# Side-chain swaps in a minibinder against a Pezizales trafficking protein

The target was trafficking protein particle complex subunit 2-like protein from Pezizales: MASSLLPPRIACVAIIGKKNSPLFLSTFTKSRDTLFFHFLIHTTLDIFTLRLPSKTNGDSDFGLLYAVDEELACYGWLTNTGIKFVVAVENPTSSGGEDLKPVFRALQTAYIRLVCNPFFENDELGAIKSKRFQKEVGDIVEGWRPGSRGE

The starting design was a 70-residue minibinder: DLEELIDEVKDEKPRRFFKRQLNIIKQLKREAKEQGGEKEEAVKKLEERLIRYFIEYYKKVKEKEEEENQ

The two are predicted to dock like this:
């Protein structure tokens, strides 16, 4: 059997604030339109709610939240401050074993660096506009390769 | 009724997508019924979101069909 699987790739990174407003959305694929990603983000938020078995107070790696279809799956991470990170992966492995913890930790570090900058105006209802942050997220995404980093 | 409208979608890929989402909601409804309360309301919100998303998709398809018939 030929091993012709396309490699997993990050298609989308989203950060959602405590009031369930999108603070950041960046896409790394052109296969889906903006309406689709809006649906995806809000659906993933509802699944966060469905999957909370009891109140937790701390960072939670939710892992795979939503297997959208055979080609796309959403993973989630909830911080202790109520900020949610969502990473959508194209061509997920059948085992669902993508190790996204390094990605979530890097995203959290980048976010903390952003909001701790004394010149940054933190508006939980407003979108993040920092070009430096956008580049930092892009570098995190580009640096993630399951075959080059994961086992 | 929604399932019938989804079945009428001519493009196979969107049709499969919406059918998959409907089946996921059916499964979640069964699970929420066993657990009750807040989970049933959350699944209702998911279903309402799917319906709204499908309606927007359907409107776009109908607008394109009108343009192509000119």

The site centered on a target helix carrying hydrophobic L35, F36, F39, I47 and L50 among polar H42, T43 and D46. Beside it lay a strand bearing Y66 and V68. Initially, binder helix 2 mainly faced the strand, while binder helix 3 ran along the target helix.

Nothing here was measured: the structures were predicted, and every binding outcome was inferred from them. All swaps were in the binder, and each mutant was compared with the parent sequence, the best design up to that point.

## L46M

The L46M swap in helix 3 was predicted to strengthen binding. Leucine had rested against target T43 and D46, whereas methionine reached D46 and I47, and binder A42 gained contact with target T49. The more flexible side chain may have fitted this surface better. This mutant became the parent sequence.

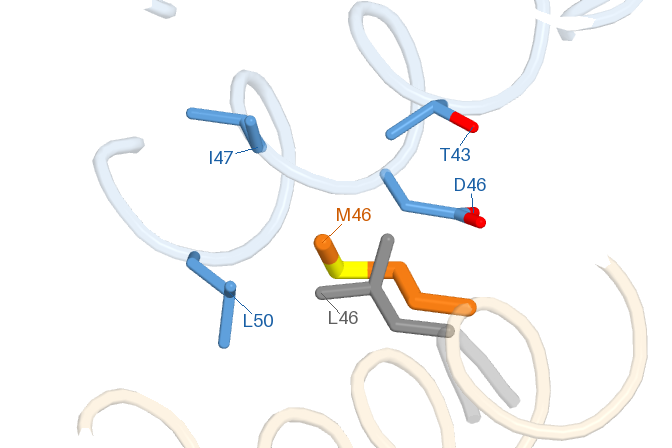
L46M near target T43, D46, I47 and L50, with the old side chain gray, the new one orange and target residues blue. Throughout, dashed lines are the polar contacts of just the one model drawn; only those that persist from model to model count as bonds in the text.

## A42K/M46N/Y53F

Together, A42K/M46N/Y53F were predicted to boost binding. The binder shifted, and its N46 hydrogen-bonded to target T43 while touching F39 and H42. Binder K42 made only glancing contacts, F53 stayed against target L35 and F36, and binder Q21 and I25 reached target F39. An amide plausibly suited the site's polar middle, though no swap was tested alone. All three were carried forward.

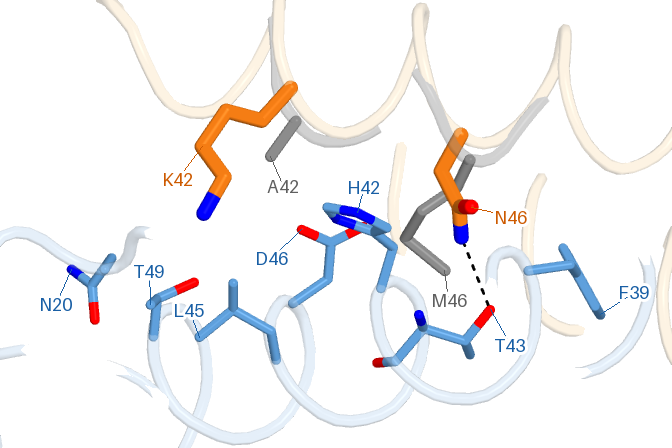
M46N and A42K near target N20, F39, H42, T43, D46 and T49, with the old binder overlaid on the new pose.

## I24S/N46W

The I24S/N46W mutant was predicted to weaken binding sharply. It could not be placed reliably, so its contacts were unknown. Serine may have been too small to replace binder I24 against target Y66, and tryptophan too bulky where N46 had bonded to target T43. Neither swap was kept.

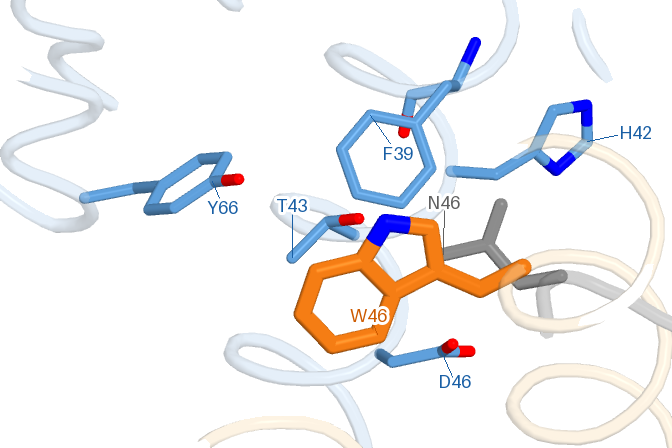
N46W overlaid on the parent pose, near target F39, H42, T43, D46 and Y66.

## Q21M/Q35H/K42N

Predicted binding diminished with Q21M/Q35H/K42N. In helix 2, M21 touched target F39 and V68 but lacked glutamine's hydrogen bonds to Y66 and the V68 backbone. Binder H35 only grazed target L50, whose backbone Q35 had bonded, and binder N42 remained marginal. The lost hydrogen bonds offered a plausible explanation, and the parent sequence stayed.

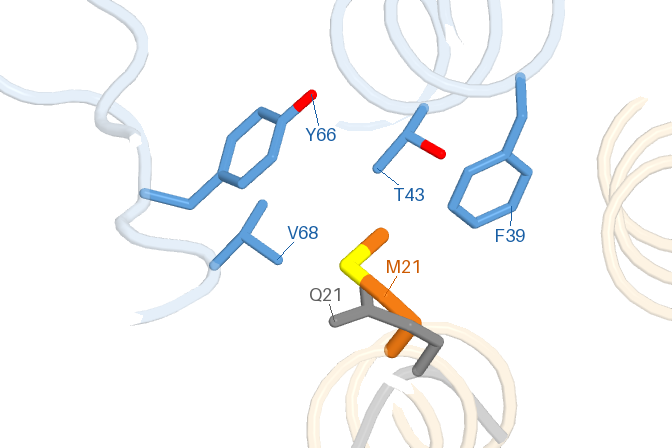
Q21M beside target F39, T43, Y66 and V68.

## L50V

Swapping L50V in helix 3 left predicted binding about the same. Valine kept leucine's contact with target F39 and added H42, which binder N46 ceased to touch. A smaller hydrophobic side chain apparently sufficed here, but the swap was not adopted.

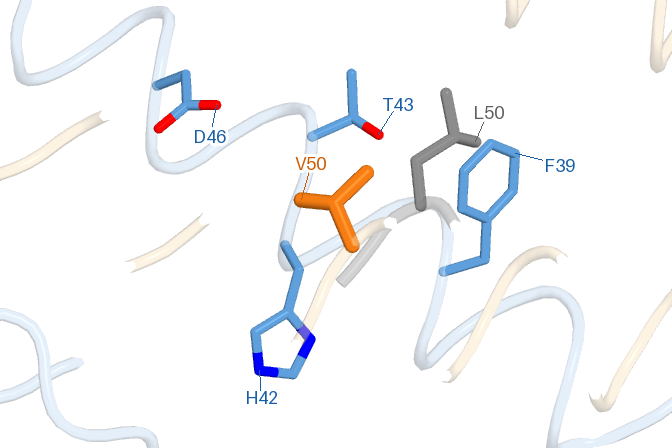
Binder L50V near target F39, H42, T43 and D46, with the old binder overlaid on the new pose.

## F17L/E31M/K39Q

The combination F17L/E31M/K39Q was predicted to diminish binding greatly, and was dropped. In the parent sequence, F17 had lain against target F36, V68 and D69, E31 had formed a salt bridge with target R51, and K39 had touched target L50. Losing the ring or the charges may have mattered, but the mutant's placement was too uncertain to tell.

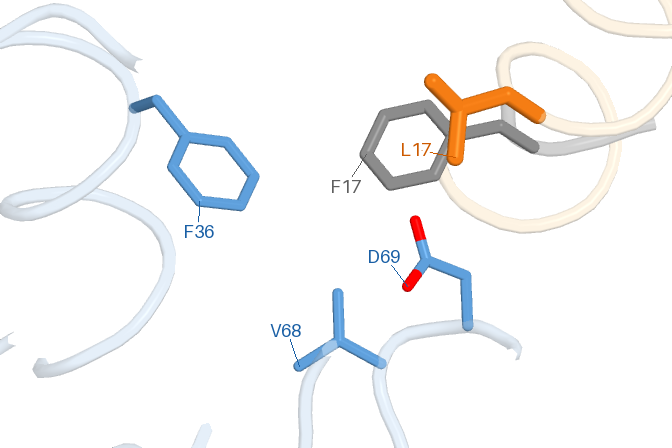
F17L overlaid on the parent pose, beside target F36, V68 and D69.

## L28W/F53L

With L28W/F53L, predicted binding weakened severely, and no dependable arrangement of the complex emerged. Tryptophan may have crowded the space that binder L28 had filled against target I47 and L50. Leucine may also have covered target L35 and F36 less well than binder F53. The pair was discarded.

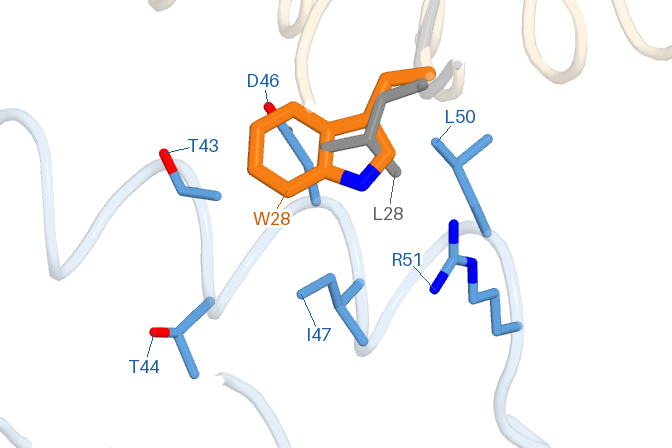
L28W overlaid on the parent pose, near target T43, D46, I47, L50 and R51.

## E31K/Q35T/R49F

The E31K/Q35T/R49F mutant was predicted to weaken binding substantially and was set aside. Its position on the target was unresolved, leaving only the old contacts as clues. E31K reversed a charge facing target R51, Q35T shortened a side chain bonded to the target L50 backbone, and R49F removed a hydrogen-bond partner of target H42. Any of these could have contributed.

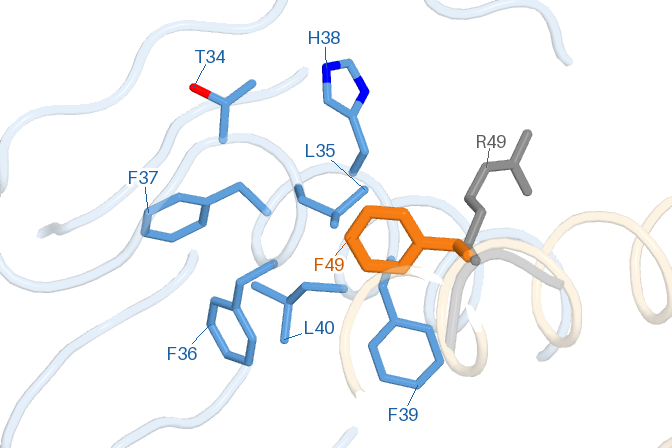
R49F overlaid on the parent pose, with target residues T34 through L40.

## Q21W/N46L/R49S

Predicted binding diminished steeply for Q21W/N46L/R49S. Binder Q21 had hydrogen-bonded to target Y66 and V68, N46 to target T43, and R49 to target H42. Replacing them together probably disrupted this polar network, although the modelled complex was too uncertain to show new contacts. The parent sequence was retained.

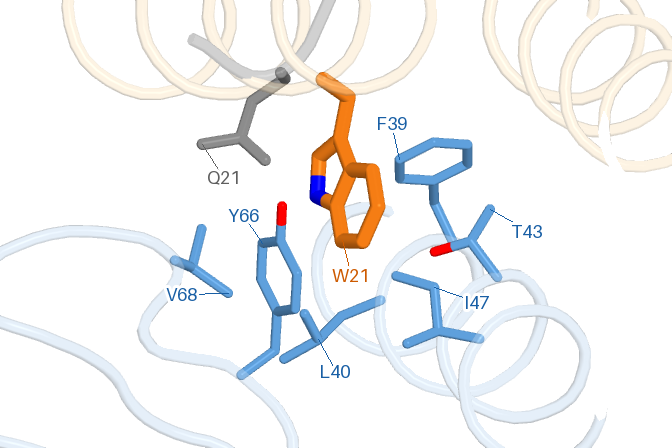
Q21W among target F39, L40, T43, I47, Y66 and V68.

## A32I/K42V/L50F

The swaps A32I/K42V/L50F were predicted to weaken binding greatly, and none was kept. Binder A32 had touched target L50, binder L50 had touched target F39, and K42 had only skimmed the site's edge. Added bulk at positions 32 and 50 may have obstructed the fit, but there was no trustworthy placement to check this against.

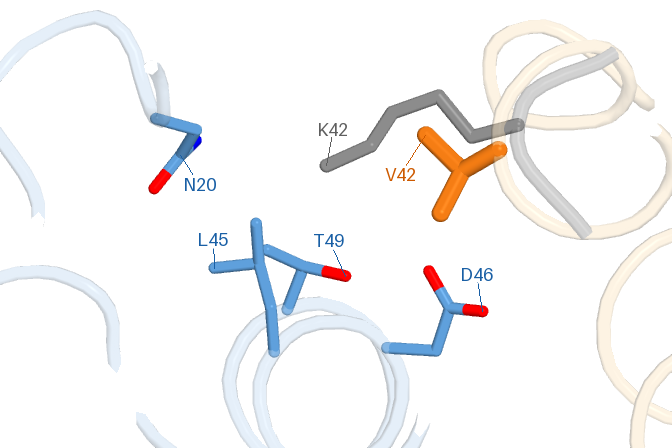
K42V overlaid on the parent pose, near target N20, L45, D46 and T49.

## K13R/K42M/R49K

Combining K13R/K42M/R49K was predicted to diminish binding. Binder R13 preserved a salt bridge with target E71 but approached the like charge of target R32. Binder M42 met target T49, while K49 still touched target H42 but lost arginine's hydrogen bond to it and contact with F39. Binder Q21 also lost its bond to target Y66, gaining one to T43. Repulsion and lost contacts may have outweighed the gains, and the parent sequence stood.

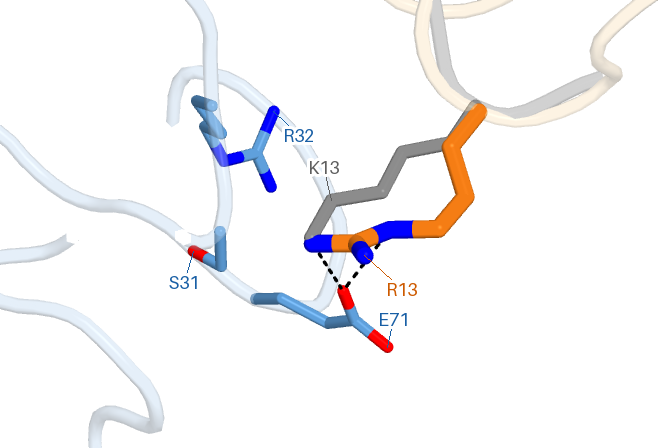
K13R near target S31, R32 and E71, with the old binder overlaid on the new pose.

## L28V/K60R

The pair L28V/K60R was predicted to strengthen binding. Binder V28 kept contact with target L50 and traded I47 for D46. Where K60 had only brushed target D33, arginine formed a salt bridge and also lay against target L35. Binder F18 reached target F39 and Q21 bonded to target T43, although the salt bridge from E31 to target R51 disappeared. Either swap could have improved the fit, and both entered the parent sequence.

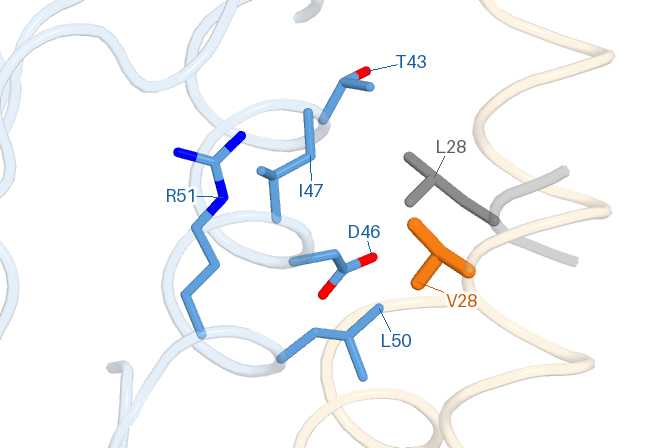
L28V beside target T43, D46, I47, L50 and R51.

## K42V

On its own, K42V made little difference to predicted binding. Valine kept contact with target T49, added N20 and removed a positive charge near target K84. This tolerance suggested that the other swaps had caused the loss in A32I/K42V/L50F, though the parent sequence had since changed. Lysine stayed.

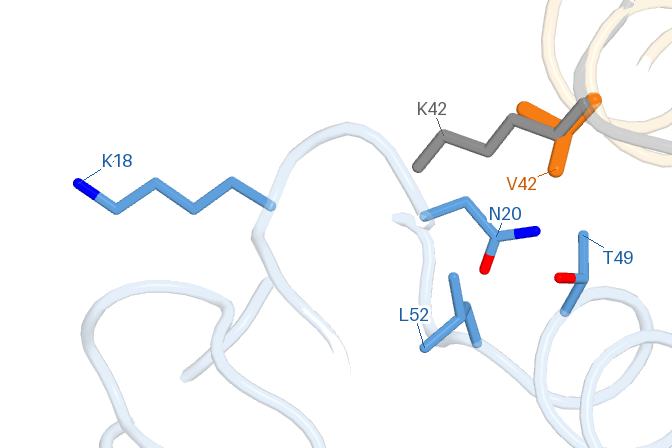
K42V near target K18, N20, T49 and L52.

## Y57L

Predicted binding held roughly steady with Y57L, late in helix 3. Leucine covered target L35 and F36 as tyrosine had, suggesting that hydrophobic contact sufficed there without a ring or hydroxyl. The swap was not carried forward.

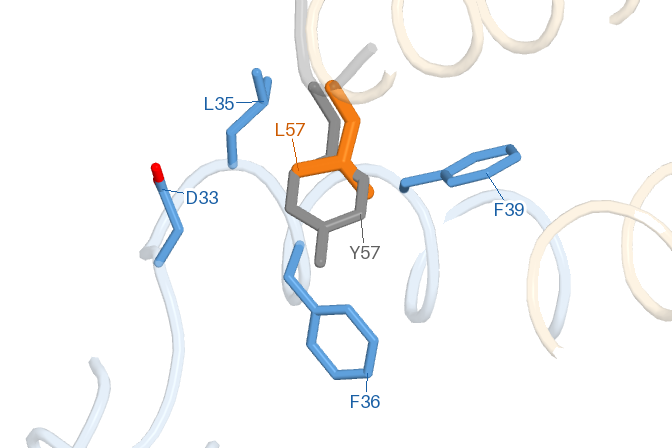
Y57L beside target D33, L35, F36 and F39.

## K39G/E56M

The K39G/E56M mutant was predicted to weaken binding. Binder K39 had stretched along target T49, L50 and L52, hydrogen-bonding to the L50 and L52 backbones, while glycine scarcely reached T49. Binder position 56 touched target L35 either way. Losing lysine therefore seemed the likelier cause, and glycine may also have loosened helix 3. Both swaps were dropped.

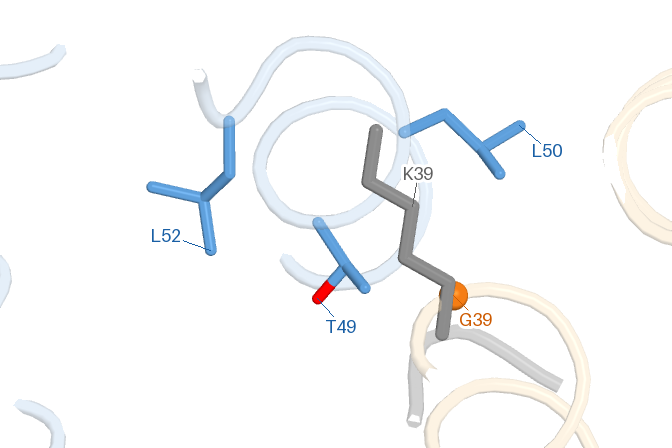
K39G beside target T49, L50 and L52.

## F54V

The single swap F54V in helix 3 was predicted to diminish binding sharply. Both side chains touched target F39, so the direct contacts did not explain the size of the loss. Binder Q21 lost its packing against target Y66, as did K39 against target L52, hinting that the large ring supported the wider interface. Phenylalanine was retained.

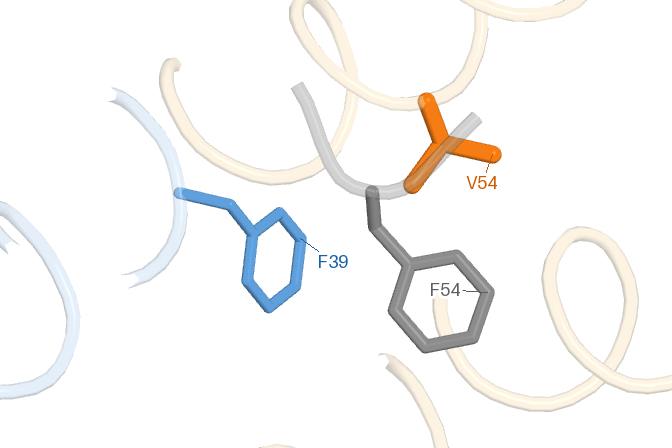
F54V beside target F39.

## Q21F/Y57H

Predicted binding weakened greatly with Q21F/Y57H. Binder F21 touched only target F39, giving up glutamine's hydrogen bonds to T43 and Y66, and binder I24 lost contact with target T43 and I47. Binder H57 kept target L35 but exchanged F36 for F39. The result fitted a need for glutamine at position 21, although histidine could also have contributed. Neither swap was adopted.

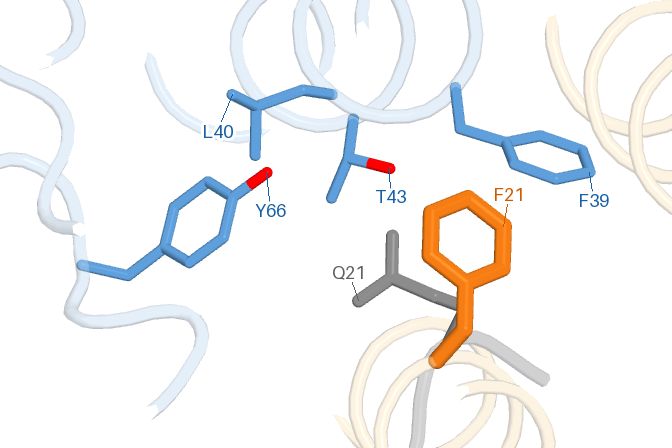
Q21F among target F39, L40, T43 and Y66.

## R60Y

The R60Y swap was predicted to leave binding essentially unchanged. Tyrosine lay against target D33 and L35 as arginine had, but without the salt bridge. Reaching this patch may thus have mattered more than charge. The parent sequence kept arginine.

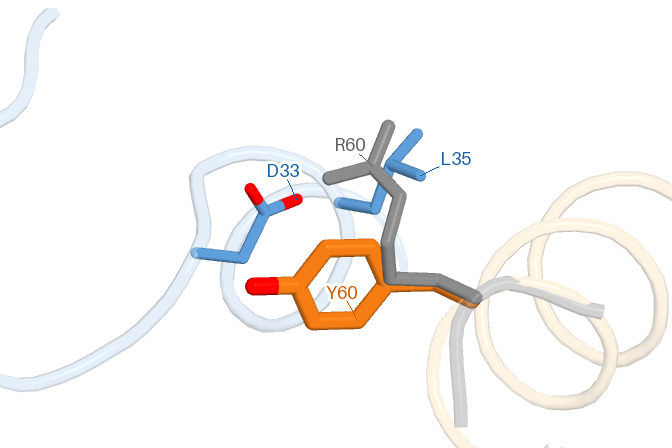
R60Y beside target D33 and L35.

## The resulting design: L28V/A42K/L46N/Y53F/K60R

The best design came from the L28V/K60R step. Its interface was modelled with confidence, and it was predicted to bind far more strongly than the starting design.

Its sequence was: DLEELIDEVKDEKPRRFFKRQLNIIKQVKREAKEQGGEKEEKVKKNEERLIRFFIEYYKRVKEKEEEENQ

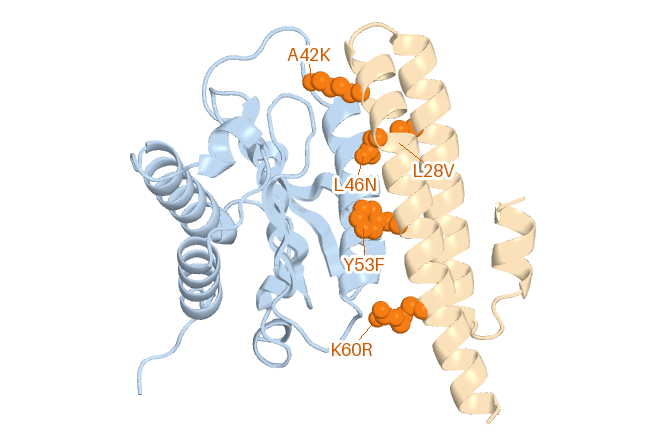
The whole final complex, with the target pale blue, the binder pale orange and side chains that differ from the start as orange spheres.

## What this target wants from a binder

The predictions favored a hydrophobic cluster around target F39, supplied by binder F17, F18, I25, L50, F53 and F54. The clearest single-swap evidence was for keeping the large ring at position 54.

Beside that cluster, they favored amides: binder Q21 bonding to target T43 and Y66, and binder N46 to target D46 and the H42 backbone. Every mutant replacing either was predicted to bind more weakly, though each carried other swaps too. Long side chains suited the ends of the site, with binder K39 reaching the backbone of target L50 and L52, and arginine or tyrosine at 60 covering target D33 and L35.

Binder positions 42 and 50 tolerated valine, and 57 tolerated leucine. On the less certain evidence of combined swaps, the predictions favored keeping binder F17, I24 and R49, and avoiding tryptophan at 28, glycine at 39 and hydrophobic replacements for the amides at 21 and 46.